# Shaping a minibinder against a glutaredoxin-like protein

The target is a glutaredoxin-like protein from the fungal family Trichosporonaceae.

Target sequence: MPPRVPISRLPRLTLFTGGPECGLCEVSRELRNADHANFQVALDYLDLVYETHPFDLELFNIRDPPKEADPMEANKWKRMYQYDIPVLHLEGKEVQRNKINTPELKKILEDWQAQRREEQQASK

Its site spans a helical face (including F39, Q40, L43, D44, L46, D47 and Y50), the neighbouring F55, a strand from D56 to N61, and loops bearing P20, E21, D64 and P66. The 63-residue binder meets it with two helices and their connecting loop.

Starting binder: SEAERAEALIAELHEAEREAQDLLRRMNRSGRASPAEIRELFRLIRRISRLKLRLFQLIARSQ

Folding the sequences together gives this model.
């Protein structure tokens, strides 16, 4: 069980993409270029959100997953999301798929923060 | 001159892109970004965006 974070705990987003790059992967040049462009666009949108709604960020490249990732779980994410990246999870739950919608994401983060405040107030 | 200004912008852009690439490579290895890394990543992304805009405007004026 993770410890409760004080009132200042940031929401944790996980961005699933095909980037930043996969230089030695057996993917077409066309797919690699699309993955790179989608990754950059996703980061631009997250930067806009971050300016007013800060968050912690995890990156998950489904085509070149982190070395510490469980290979079976990484393969699951690749099968599930390979046609739908970018995908965002908030605290482990999928909240956006195929596109990052910045107004919607801001609302989602606001609702999460409001719920956290209510939970902390109720536990006093 | 315009040519010198463009070369300077291109050099700054390449340097900023290299820094961002190095940071992204580190973050991808760990799968998680520290708060400092997140701030630095977005700072670099904003700088890259501004440099690209300045370069685009310079090229558009020369045509």
């Amino acid at each position: 069980m993770p410890p409760r974070v004080p009132i200042s705990r940031l929401p944790r987003l996980t961005l699933f993409t095909g980037g930043p790059e996969c230089g030695l992967c057996e993917v077409s040049r066309e797919l690699r270029n699309a993955d790179h462009a989608n990754f950059q666009v996703a980061l631009d949108y997250l930067d806009l959100v971050y300016e007013t709604h800060p968050f912690d960020l995890e990156l998950f490249n489904i085509r070149d997953p982190p070395k510490e990732a469980d290979p079976m779980e990484a393969n699951k994410w690749k099968r599930m999301y390979q046609y739908d990246i970018p995908v965002l999870h908030l605290e482990g739950k999928e909240v956006q798929r195929n596109k990052i919608n910045t107004p919607e994401l801001k609302k989602i983060l606001e609702d999460w923060q409001a719920q956290r405040r209510e939970e902390q107030q109720a536990s006093k | 001159s315009e040519a010198e200004r463009a070369e300077a912008l291109i050099a700054e852009l390449h340097e900023a892109e290299r820094e961002a690439q190095d940071l992204l490579r580190r973050m991808n290895r760990s799968g998680r970004a520290s708060p400092a890394e997140i701030r630095e990543l977005f700072r670099l992304i904003r700088r890259i965006s501004r440099l690209k805009l300045r370069l685009f405007q310079l090229i558009a004026r020369s045509q």

The structures here are predictions, and every verdict on binding is computed from them rather than measured. Each candidate is made from the baseline, the best design so far, and compared with it. All replacements are in the binder.

## 1. H14R and L24M

Both sit in the first helix, where H14 has no lasting target contact and L24 rests against target P20 and F39. Do these replacements make the binder stickier?

Yes, it is predicted to be stickier, and both enter the baseline. R14 stays unengaged, while M24 adds target L59 as the pose shifts. Methionine's flexible reach plausibly suits this hydrophobic patch, though its effect is not isolated.

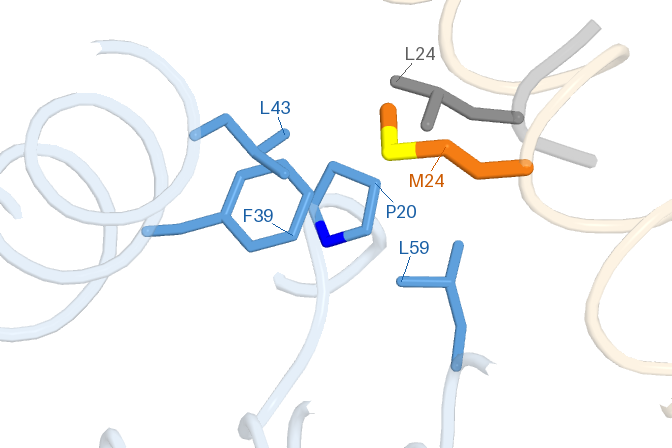
L24M beside target P20, F39, L43 and L59, with the old side chain gray, the new one orange and target residues blue. The close-ups each come from a single predicted structure, whose polar contacts are dashed; a bond that most other predictions lack is treated as absent in the text.

## 2. E17L and R46N

E17, in the first helix, has no stable partner; R46, in the second, forms a salt bridge with target D47. Do these replacements render the binder less effective?

Yes, it is predicted to bind less effectively, so the baseline stands. The complex is too uncertain to read contacts from, but neutral asparagine cannot supply the salt bridge, a possible cause.

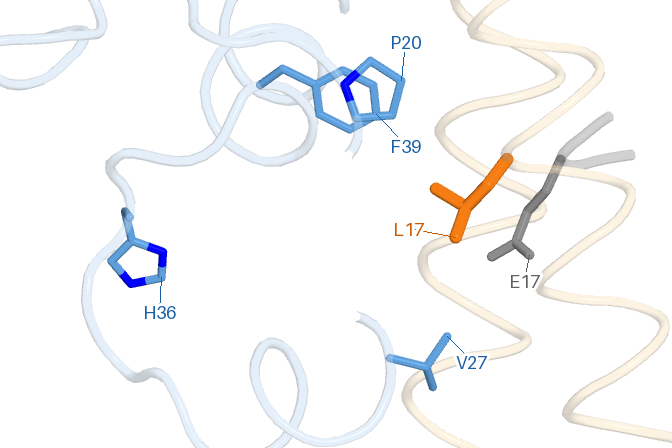
E17L with target P20, V27, H36 and F39.

## 3. F42W and S49I

On the second helix, F42 nestles among target L46, D47, Y50 and F55, and S49 hydrogen-bonds to target Q40. Is this candidate likely to gain or lose affinity?

It is predicted to lose a great deal, and is dropped. No reliable pose emerges. Tryptophan may be too bulky for the pocket, and isoleucine lacks serine's hydrogen-bonding hydroxyl.

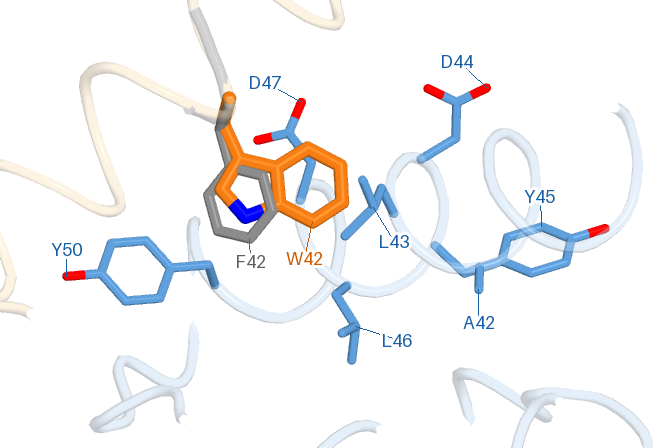
F42W, laid onto the baseline pose, with target L43, L46, D47 and Y50.

## 4. Q21E, N28Q and R32K

In the first helix, Q21 touches target P20 and N28 touches target P66. The loop's R32 pairs with target D56 but lies near the likewise positive target R12. Do these replacements help or harm binding?

They help, in the prediction, and all are carried forward. Binder E21 still touches P20, while Q28 keeps P66 and adds hydrogen bonds to the target backbone at N61 and D64. K32 holds D56 without the close approach to R12. Better backbone bonding and reduced repulsion may both contribute.

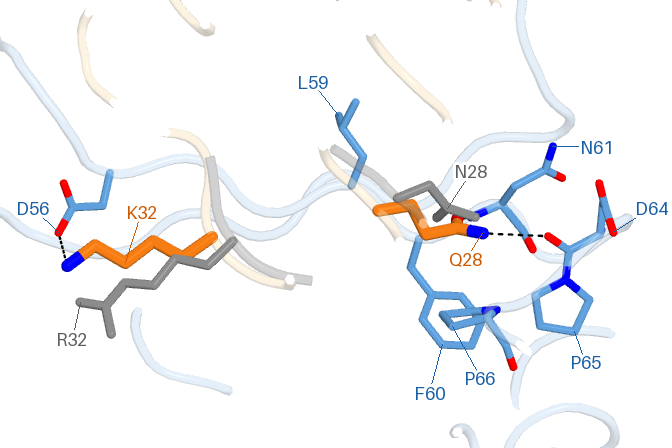
N28Q and R32K with target D56, N61, D64 and P66.

## 5. K32E, I45M and S49E

K32 bridges to target D56; on the second helix, I45 leans on target L43 and S49 bonds to target Q40. Do these replacements push affinity up or down?

Predicted affinity goes sharply down, and the baseline stays. M45 touches both Q40 and L43, but E32 loses the bridge, E49 sits near acidic target D44, and binder E21 leaves target P20. Placing acids opposite acids is the likely problem.

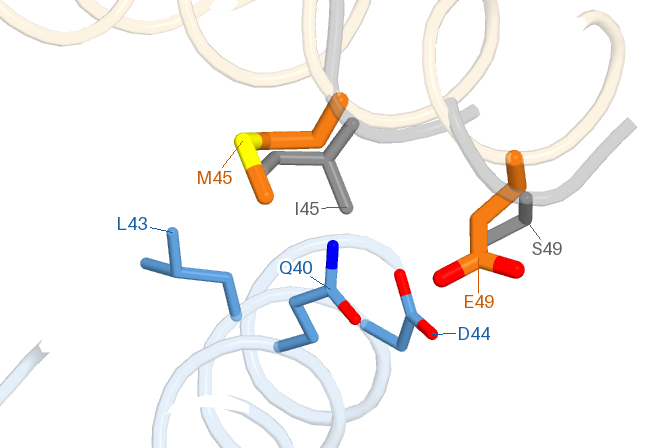
I45M and S49E with target Q40, L43 and D44.

## 6. M27L, Q28N and L41V

In the first helix, M27 contacts target L59, and Q28 engages target N61, D64 and P66. The second helix's L41 grazes target L43, L57 and L59. Is this candidate worse at binding than the baseline?

Yes, it is predicted to be far worse and is discarded. Its placement is uncertain. Every replacement shortens a side chain, which might loosen the fit.

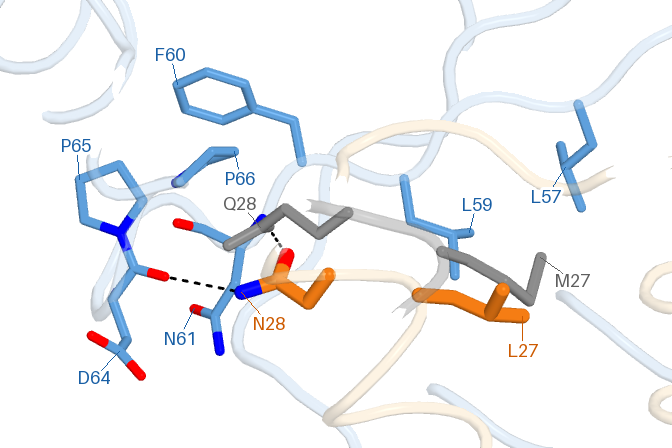
Q28N and M27L with target L59, N61, D64 and P66.

## 7. I10R, A33S and S49T

I10, in the first helix, has no regular target partner. The loop's A33 bonds backbone to backbone with target L57, and S49 bonds to target Q40. Do these replacements make the binder stickier?

Yes, it is modelled as stickier and becomes the baseline. R10 remains unengaged, S33 hydrogen-bonds to the L57 backbone, and T49 bonds to target Q40 and D44. Small hydroxyl side chains seem to suit these polar spots, though none can be credited alone.

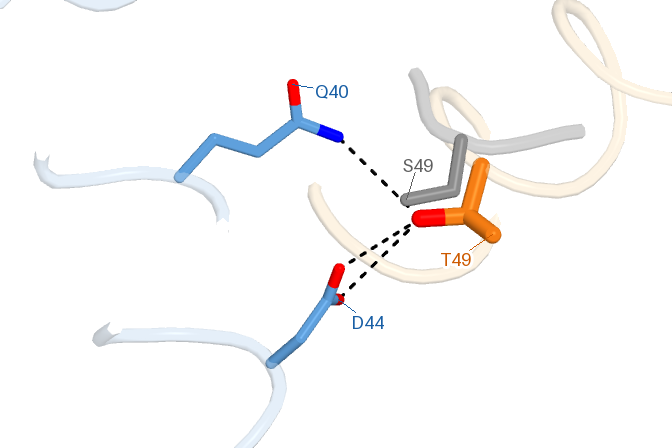
S49T with target Q40 and D44.

## 8. E21D and R39E

Binder E21 touches target P20, while R39, on the second helix, only brushes target Y50. Do these replacements render the binder less effective?

No, it is predicted to bind more effectively, and both are kept. D21 and E39 retain the same partners. The gains appear elsewhere: binder E17 bonds to target Q40, M24 reaches target L43, and R25 meets target P20. The first helix may settle more snugly.

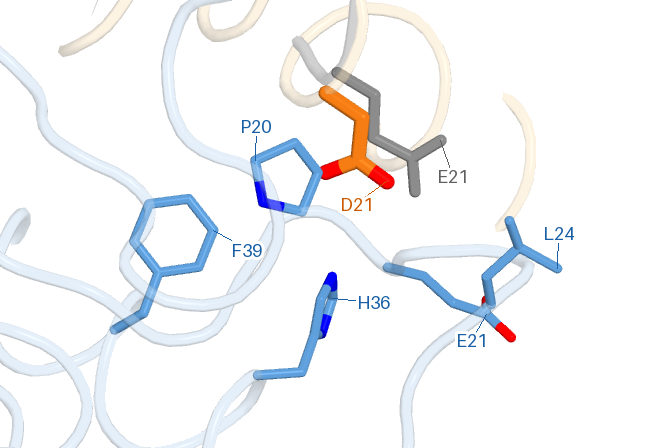
E21D with target P20, E21, H36 and F39.

## 9. Q28Y, F42Q and R46A

Q28 bonds to the target backbone at N61 and D64, F42 fills its pocket between target L43 and Y50, and R46 pairs with target D47. Is this candidate likely to gain or lose affinity?

A large loss is predicted, so the baseline holds. No dependable pose is found. Removing an amide, a pocket-filling ring and a positive charge together probably costs too much anchoring.

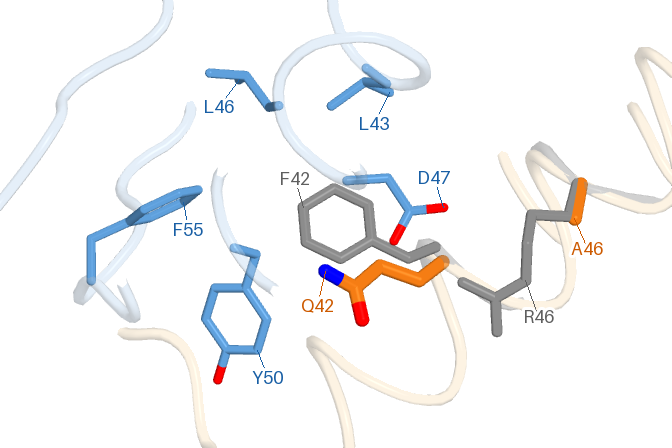
F42Q and R46A, laid onto the baseline pose, with target L43, L46, D47, Y50 and F55.

## 10. R25K and F42L

The first helix's R25 touches target P20 and bonds to the backbone of target E21. F42 contacts target L43, L46, D47, Y50 and F55. Do these replacements help or harm binding?

They harm predicted binding greatly and are set aside. K25 keeps only P20, and L42 only D47 and Y50. Binder E39 leans more on Y50, but K32 loses its bridge to target D56. Leucine probably underfills the pocket.

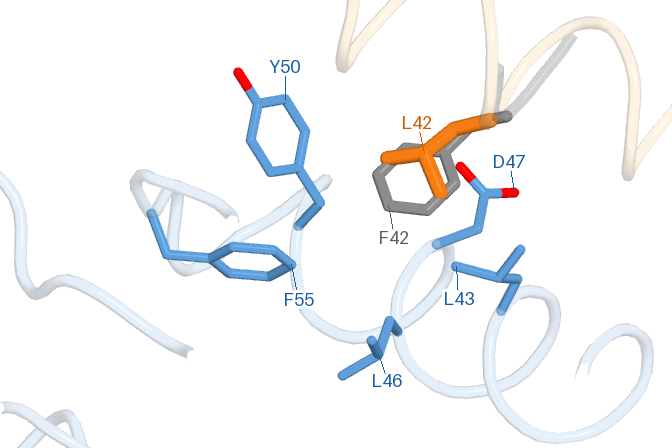
F42L with target L43, L46, D47, Y50 and F55.

## 11. R25F, K32R and F42L

R25 holds target P20 and E21, K32 pairs with target D56, and F42 occupies its pocket. Do these replacements push affinity up or down?

Computed affinity falls steeply, leaving the baseline unchanged. F25 merely skims target P20 and D64, R32 keeps its bridge but again approaches target R12, and L42 retains only target D47 and Y50. Although binder E39 gains contact with Y50, Q28 loses its backbone bonds and M24 loses target L43. Several modest losses may add up.

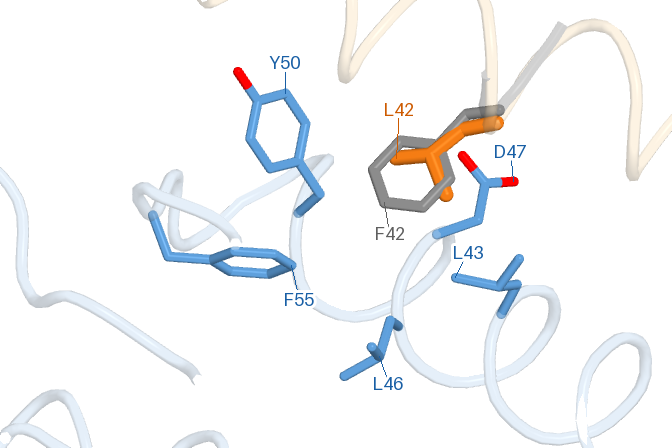
F42L amid target L43, L46, D47, Y50 and F55.

## 12. D21M, E39R and T49S

D21 touches target P20, E39 brushes target Y50, and T49 now bonds only to target D44. Is this candidate worse at binding than the baseline?

Yes, it is predicted to be worse and is not kept. M21 adds target E21, S49 adds target Q40, and R39 still brushes Y50. However, the contacts that binder E17, M24 and R25 gained in candidate 8 vanish, suggesting that D21, E39 or both support them.

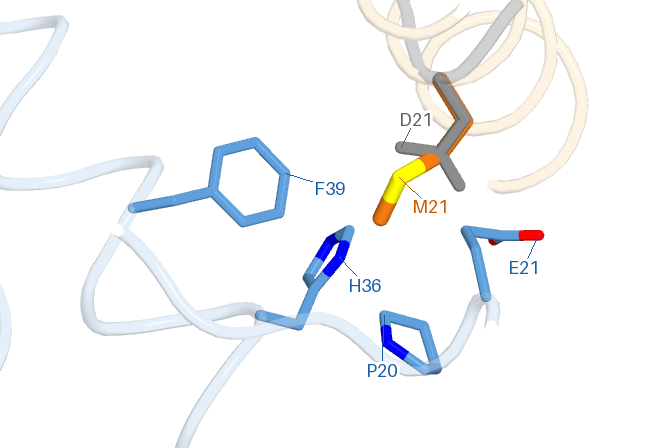
D21M with target P20, E21, H36 and F39.

## 13. R25Y and L41I

R25 engages target P20 and E21, and L41 now rests against target L43. Do these replacements make the binder stickier?

No, it is predicted to be much less sticky, and the baseline remains. Y25 makes only glancing contacts, I41 scarcely reaches L43, and binder Q28 loses target D64 and P66. A ring may not reproduce arginine's backbone bond, and isoleucine's different branching may fit less well.

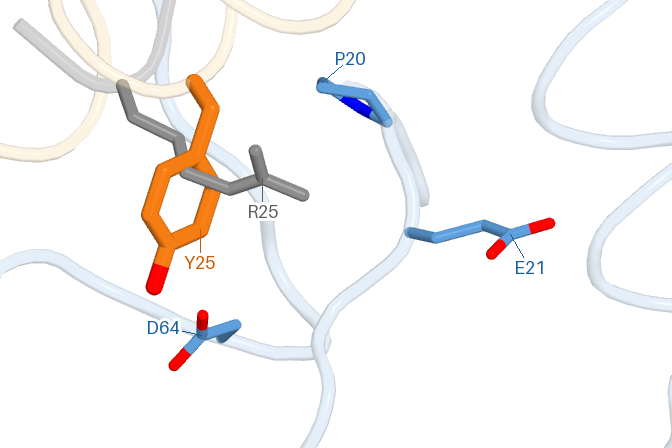
R25Y with target P20, E21 and D64.

## 14. E17P, D21E and F42Y

E17 bonds to target Q40, D21 touches target P20, and F42 sits in its pocket. Do these replacements render the binder less effective?

Yes, predicted binding is far less effective, and the candidate is dropped. The pose is unresolved. Proline may disrupt the first helix, and tyrosine's hydroxyl may be awkward in a largely nonpolar pocket.

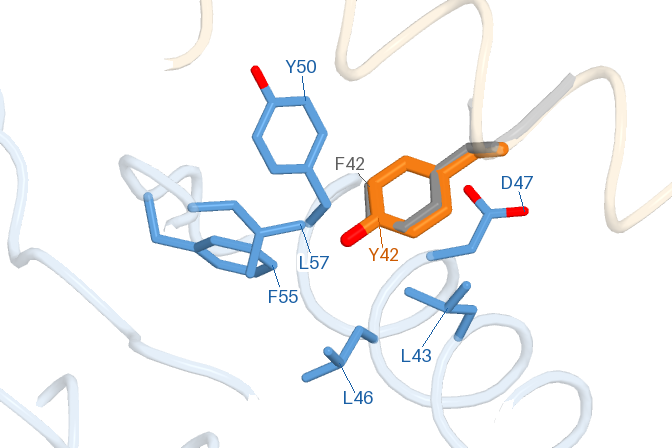
F42Y, laid onto the baseline pose, with target L43, L46, Y50 and F55.

## 15. D21M and Q28N

D21 contacts target P20, while Q28 engages target N61, D64 and P66. Is this candidate likely to gain or lose affinity?

It is expected to lose heavily, so neither replacement stays. Both new residues keep the old partners, so their own contacts do not explain the result. Elsewhere, binder E17, R25 and K32 lose their bonds to target Q40, E21 and D56 respectively, perhaps through subtle repositioning.

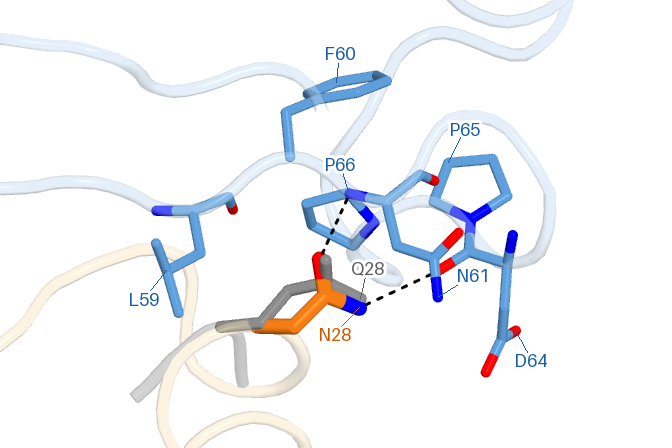
Q28N with target N61, D64 and P66.

## 16. K32N, I38W and I45H

K32 pairs with target D56. On the second helix, I38 lies against target Y50, D56 and L57, and I45 against target Q40, L43 and D44. Do these replacements help or harm binding?

They do great harm to predicted binding and are rejected. The binder adopts a different pose, with N32 unpartnered, W38 skimming target R4 and I7, and H45 grazing target L10, Y50 and D56. Added bulk, added polarity and the lost charge may all unseat it.

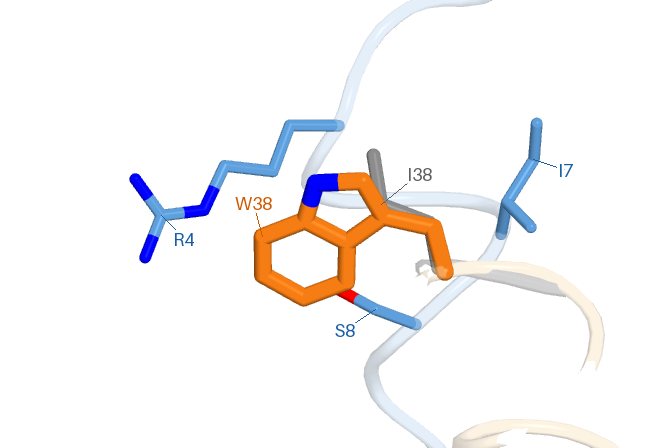
I38W, with the old binder laid onto the new pose, near target R4, I7 and S8.

## What the target wants from a binder

The best design is candidate 8, predicted to bind far better than the start, with a confidently modelled interface.

Final binder: SEAERAEALRAELREAEREADDLMRRMQRSGKSSPAEIEELFRLIRRITRLKLRLFQLIARSQ

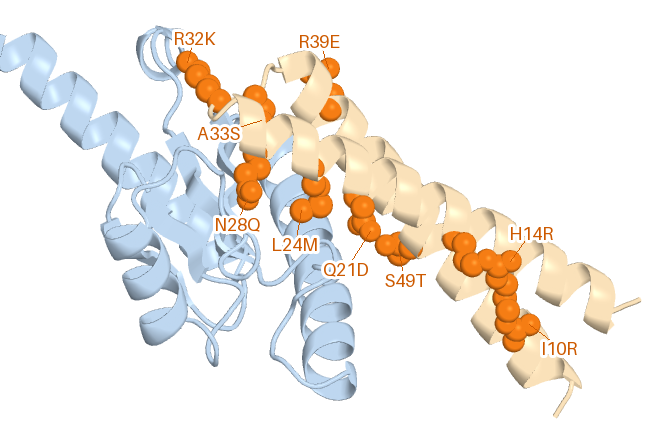
The whole final complex, with the target pale blue, the binder pale orange and side chains that differ from the start as orange spheres.

Because replacements come in groups, preferences at single positions are inferences. The predictions favor a hydrophobic centre: binder F42 in the pocket lined by target L43, L46, Y50 and F55, supported by aliphatic I38, L41 and I45, with flexible M24 and M27 reaching target L59.

Around it, they favor positive binder residues facing target acids, K32 at D56 and R46 at D47. Binder R25, Q28 and S33 bond to the target backbone, while E17 and K52 bond to target Q40 and a small hydroxyl at binder position 49 meets target D44. The binder's D21 and E39 appear to help indirectly.

The predictions argue against exchanging binder F42, placing acids at 32 or 49, putting rings at 25, shortening Q28, adding bulk at 38, or introducing proline into the first helix.